The target is ribosomal RNA small subunit methyltransferase G from Gluconobacter oxydans: MTTVSRETHERLERFADLLVQWNAKINLVSPRDIAQLWPRHIEDSLQLAELIPEGKTITDLGSGGGFPGIILAIATGNPVTLIESDQRKCAFLREAGRICEARVTVIAKRIEAASPPPADIITARALAPLNRLLEWARPLLKEDGFCLFLKGQKAQAELTEASADWHMSHSIIPSRTDPGGAIIKVSDFKRVV

The starting design is a 63-residue minibinder: MTDPERLQELWRRLYHDPNDPELIDQFIEVFERIAAADPDSEAARIYRGLYGVYKEAQDARRQ

The site is a helical patch near the target's N-terminus. It offers a nonpolar surface made of A16, V20, I34, A35, L37, W38 and P39, with the acidic E13 and D17 on one side and the basic R32 on another. All structures and binding outcomes described here are computed, not measured.

From the binder's first helix, W11 lies against the target's I34 and L37, and R12 forms a salt bridge with D17. Binder Y15 rests on E13, A16 and W38 and hydrogen bonds to D17, while its neighbor H16 touches M1 and W38 and hydrogen bonds to H9. In the following loop, binder P18 meets the target's Q36 and P39. The binder's third helix sets I46 and Y47 against V20, L50 against I34 and A35, and V53 against P31, R32 and A35, with E56 pairing with R32.

The first candidate combines R12E in the first helix, P18K in the loop and E56G in the third helix, and it is expected to be a much weaker binder than the start. No reliable placement on the target emerges. The mutations put an acid where the binder paired with the target's D17, swap the ring against Q36 and P39 for a flexible, charged chain, and remove the partner of R32. Any of these could matter, and this candidate cannot separate them.

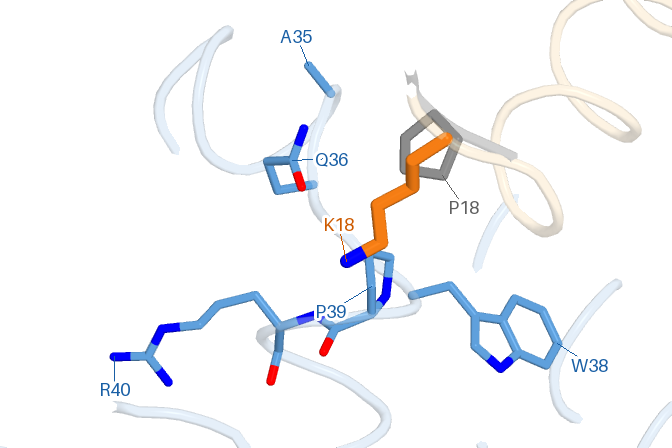
P18K, with the variant laid onto the earlier design's pose near target A35, Q36, W38, P39 and R40; in the close-ups the old side chain is gray, the new one orange and the target's residues blue. Here and below, any dashes link polar atoms that lie close in one sampled model; the description keeps to bonds found in a majority of the models.

Q8M, in the binder's first helix, is predicted to be tolerated, with no real change. The glutamine only grazes the target's D17 and Q21, and methionine makes no lasting contact. Little seems to depend on this peripheral side chain, and the start remains the best design so far.

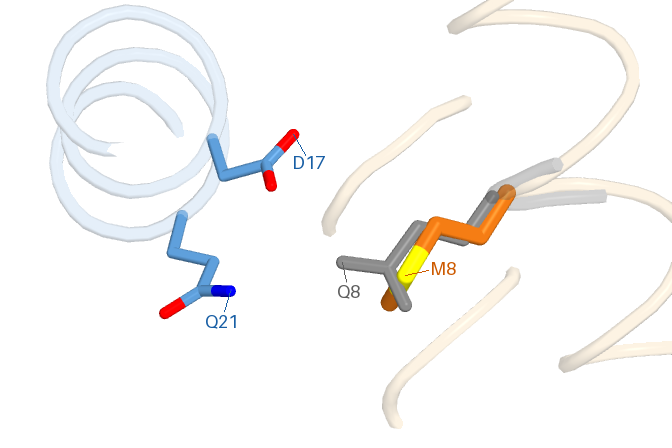
Q8M beside the target's D17 and Q21.

Next come Y15R in the first helix and Y54A and E56M in the third, which together are predicted to stabilize the complex. Like the tyrosine, R15 lies against the target's A16 and W38, but it also forms salt bridges with E13 and D17. It hydrogen bonds to the backbone of E13, and its own backbone bonds to that of W38. Nearby, binder W11 gains contact with V20, and H16 a hydrogen bond to E13.

The other two positions give up contacts: a faint one between binder Y54 and the target's A35, and the salt bridge from E56 to R32. Arginine is a plausible source of the gain, since its long stem can cover nonpolar surface while its charged tip reaches the acids, but the three mutations are not tested apart here. All are carried forward as the best design so far.

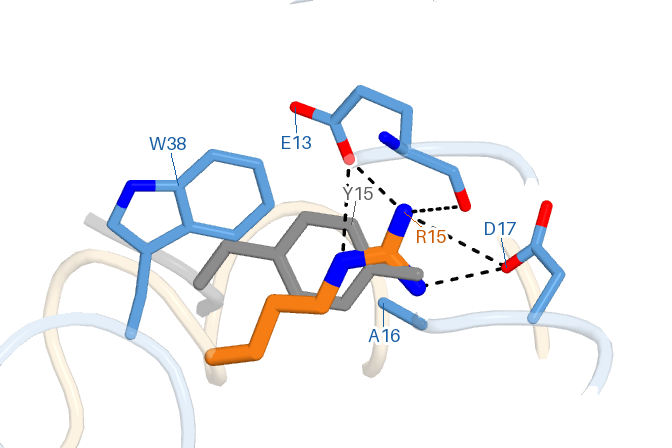
Y15R with the target's E13, A16, D17 and W38.

A candidate carrying R12L and R15M in the first helix and R45V in the third is expected to hurt badly. The binder no longer settles into a dependable pose. Leucine and methionine are nonpolar and cannot replace the salt bridges that R12 and R15 make to the target's acidic patch, whereas R45 only brushes A24 and K25. Lost charge pairing is a reasonable suspect, although the blame cannot be assigned to one mutation.

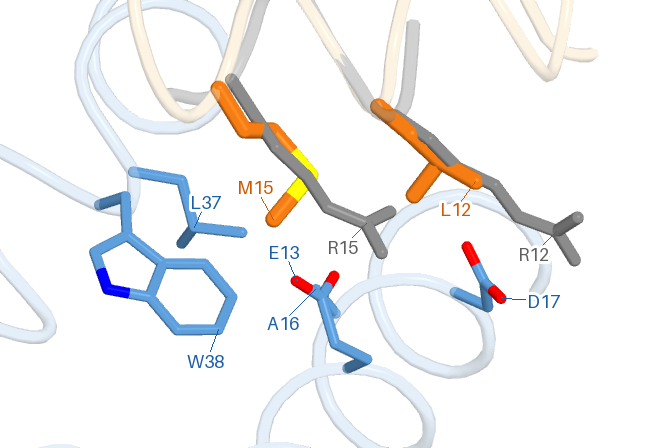
R15M and R12L, with the variant laid onto the earlier design's pose, near target E13, A16, D17, L37 and W38.

W11I, in the first helix, is predicted to destabilize the complex severely. Tryptophan spans the target's V20, I34 and L37. With isoleucine, the binder adopts a different pose, in which residue 11 meets the target's P174. Both side chains are hydrophobic, so the likely problem is size and shape: a short, branched chain cannot cover the same surface as a broad, flat ring.

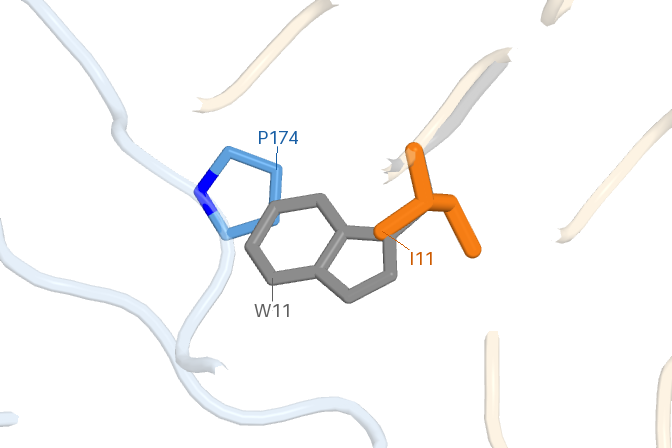
W11I beside the target's P174, with the old binder laid onto the new pose.

The next candidate puts A36E and A37K in the binder's second helix and Q58R in the third. A much weaker binder is expected, and the prediction finds no convincing pose. None of the original residues holds a steady contact with the target, so the contacts do not explain the result. An effect on the binder's own fold is possible, but unproven.

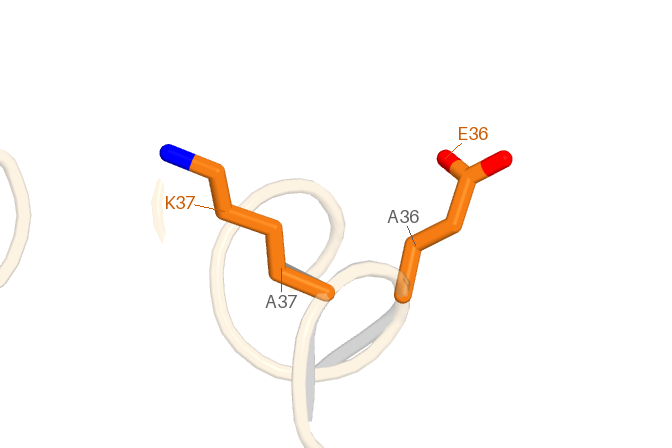
A36E and A37K, with the variant laid onto the earlier design's pose and no target residue close enough to draw.

A60R, near the end of the third helix, is predicted to be advantageous. Neither alanine nor arginine makes a persistent contact with the target, so the interface offers no direct explanation. The mutation is kept, and this candidate becomes the best design so far.

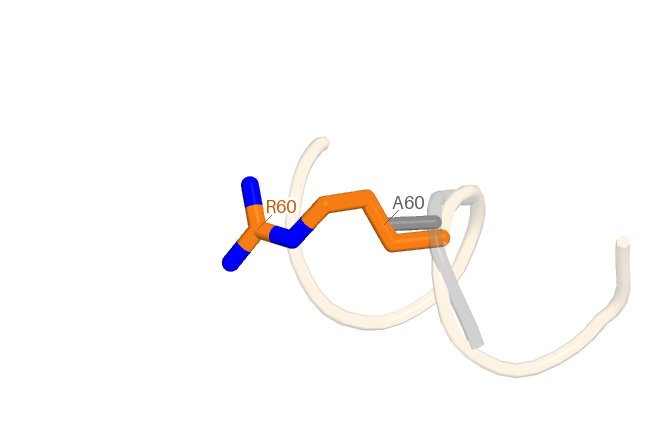
A60R, with no target residue near enough to be drawn.

A54Y restores the original tyrosine in the third helix, and it is expected to help. Alanine has no steady contact with the target, while the larger ring just reaches A35. So light a touch may not be the whole explanation, and the tyrosine could also support the binder's own packing. The result suggests that the earlier triple mutant improved despite Y54A. Tyrosine goes back into the best design so far.

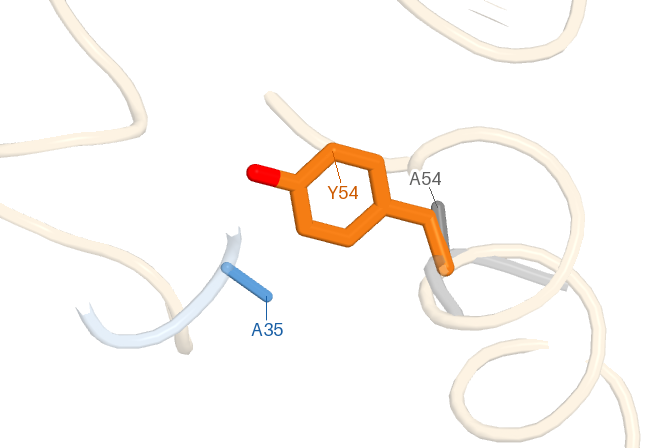
A54Y next to the target's A35.

With W11M in the first helix, the candidate is expected to be a weaker binder. Methionine only skims the target's D17 and V20, giving up the tryptophan's hold on I34 and L37. Binder R15 also loses its hydrogen bonds to the backbones of E13 and W38, and I46 shifts from the target's Q21 to A24. A flexible chain seems to do less harm here than a branched one, but the ring apparently both fills the space and seats its neighbors. W11 stays.

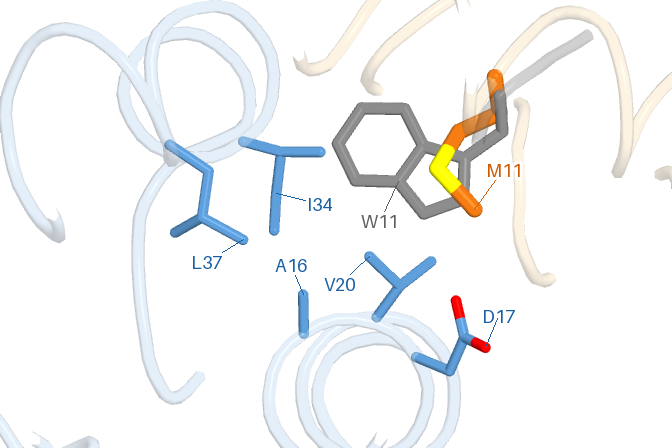
W11M among the target's A16, D17, V20, I34 and L37.

Tried alone, the loop mutation P18K is predicted to be highly damaging. Proline nestles against the target's Q36 and P39, whereas lysine finds no stable partner. Binder V53 also loses A35, and a new contact between W11 and the target's A16 does not compensate. Proline probably supplies both a compact surface and a backbone constraint that shapes the loop, and lysine supplies neither.

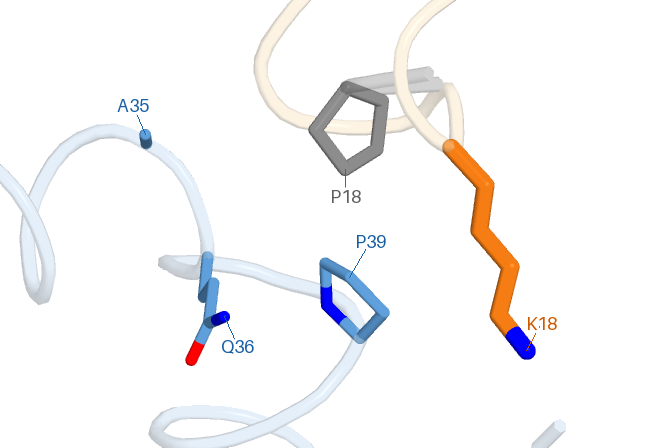
P18K near the target's A35, Q36 and P39.

Shortening a first-helix side chain with R15S is predicted to destabilize the complex. Serine keeps the backbone hydrogen bond to the target's W38, which needs no particular side chain. It loses the salt bridges to E13 and D17, the bond to the backbone of E13 and the contact with A16. Elsewhere, binder H16 gains a hydrogen bond to W38 and Y54 settles onto A35, while I46 loses Q21 and V53 loses A35. This single mutation supports the idea that length and positive charge are useful at position 15, and arginine is retained.

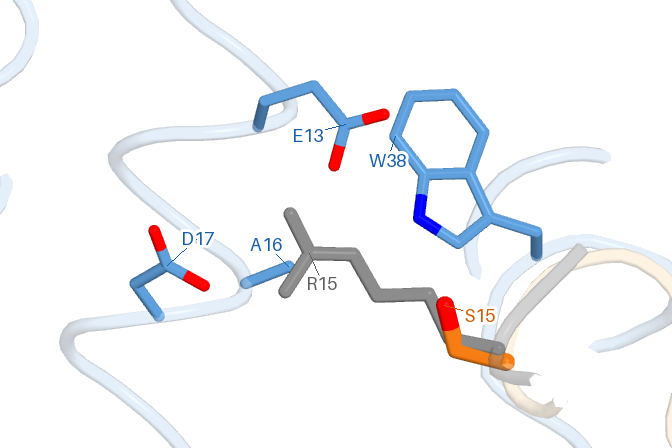
R15S with the target's E13, A16, D17 and W38.

W11G, again in the first helix, is expected to hurt greatly. No trustworthy pose remains. Glycine leaves nothing to cover the target's V20, I34 and L37, and it also tends to loosen helices. All three replacements for this tryptophan fare worse, which points to its large ring as an anchor.

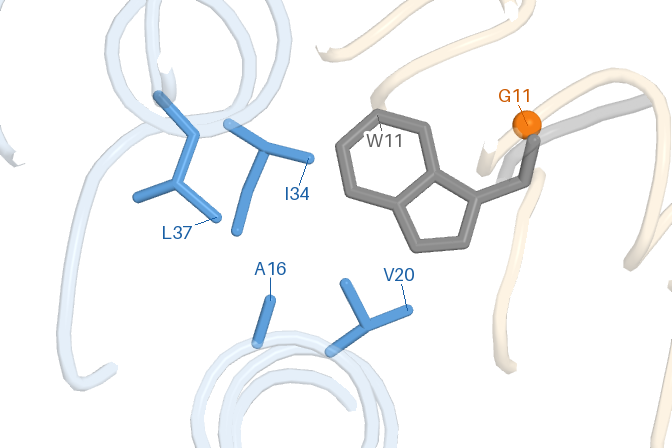
W11G facing the target's A16, V20, I34 and L37.

In the third helix, R45N is predicted to leave stability about the same. Arginine and asparagine each make only glancing contact with the target's A24, so neither length nor charge seems important at this edge. The mutation is not adopted. It also makes the changes at positions 12 and 15 the likelier culprits in the earlier candidate with R45V, though valine itself is untested alone.

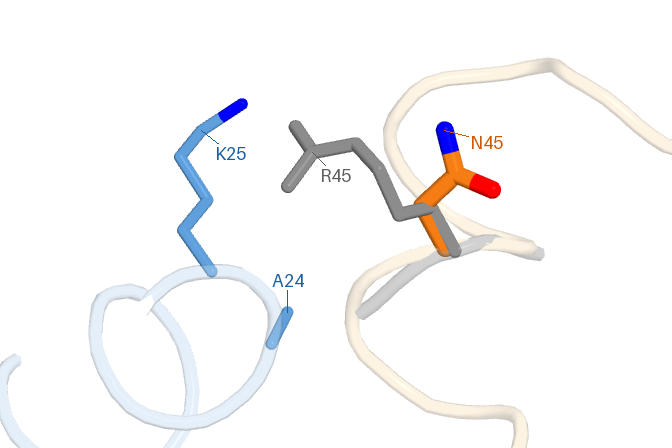
R45N beside the target's A24 and K25.

Reversing a first-helix charge with R12E, this time alone, is expected to give a far weaker binder. The salt bridge to the target's D17 is gone, and the binder has no well-defined position. Glutamate would bring negative charge toward D17 and nearby E13, probably turning attraction into repulsion. Both R12E and P18K from the first candidate are therefore predicted to be very harmful on their own.

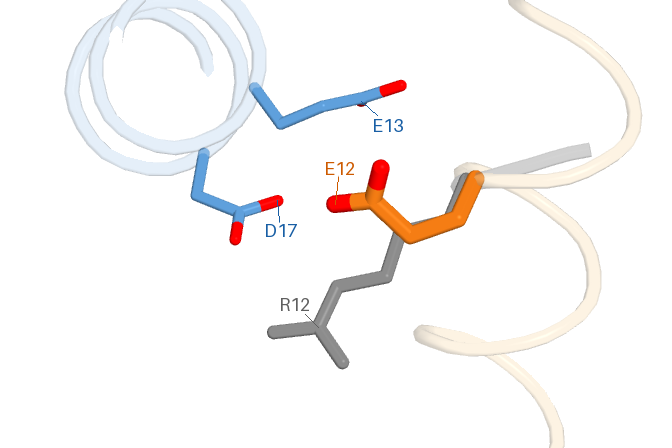
R12E, with the variant laid onto the earlier design's pose, near target E13 and D17.

Placing an aromatic ring in the loop with P18F is predicted to be damaging. Phenylalanine makes only light contact with the target's A35, Q36 and P39, where proline sits snugly against the latter two, and binder V53 loses R32. The setback is smaller than with lysine, perhaps because a nonpolar side chain suits this spot better, but extra bulk does not reproduce proline's fit. The proline stays.

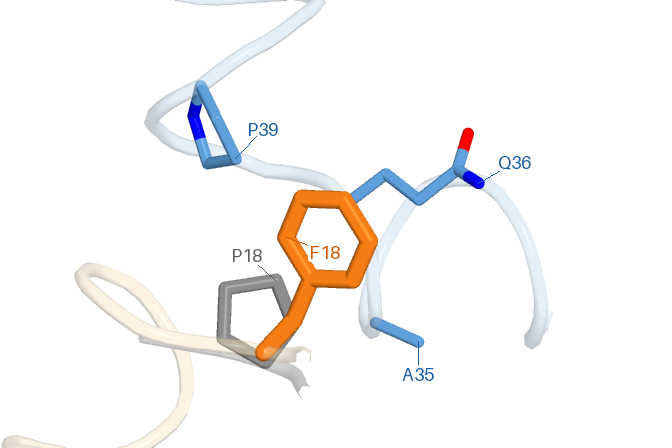
P18F near the target's A35, Q36 and P39.

The best design overall carries Y15R, E56M and A60R, with Y54 restored: MTDPERLQELWRRLRHDPNDPELIDQFIEVFERIAAADPDSEAARIYRGLYGVYKMAQDRRRQ

It is predicted to be a much stronger binder than the start, and its modelled interface is a confident one.

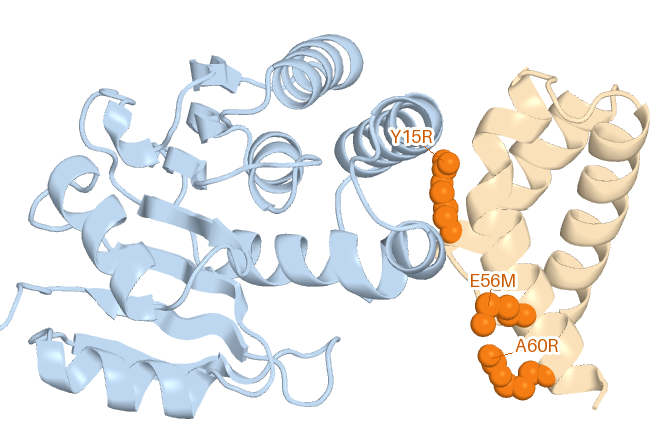
The whole final complex, with the target in pale blue, the binder in pale orange and the side chains that differ from the start as orange spheres.

For this target, the predictions favor a large aromatic anchor beside positive charge on the binder's first helix. Tryptophan at position 11 covers the target's V20, I34 and L37. Arginine at 12 pairs with D17, and arginine at 15 reaches both E13 and D17, supported by binder H16 against E13 and W38. In the loop, proline at 18 is the preferred fit for the target's Q36 and P39.

On the third helix, the binder's nonpolar I46, Y47, L50 and V53 cover the target's V20, Q21 and the stretch from P31 to A35, though none of the four is tested by mutation. Tyrosine is favored over alanine at 54, and arginine over alanine at 60, for reasons the contacts do not fully reveal. Positions 8 and 45 accept the single substitutions tried, and a salt bridge from 56 to the target's R32 appears dispensable.

The predictions argue against shrinking the anchor at 11, placing an acid at 12, stripping length and charge from 15, or replacing the loop proline with a long or bulky side chain. They also call for care away from the interface, where changing several residues at once can be enough to lose the modelled pose.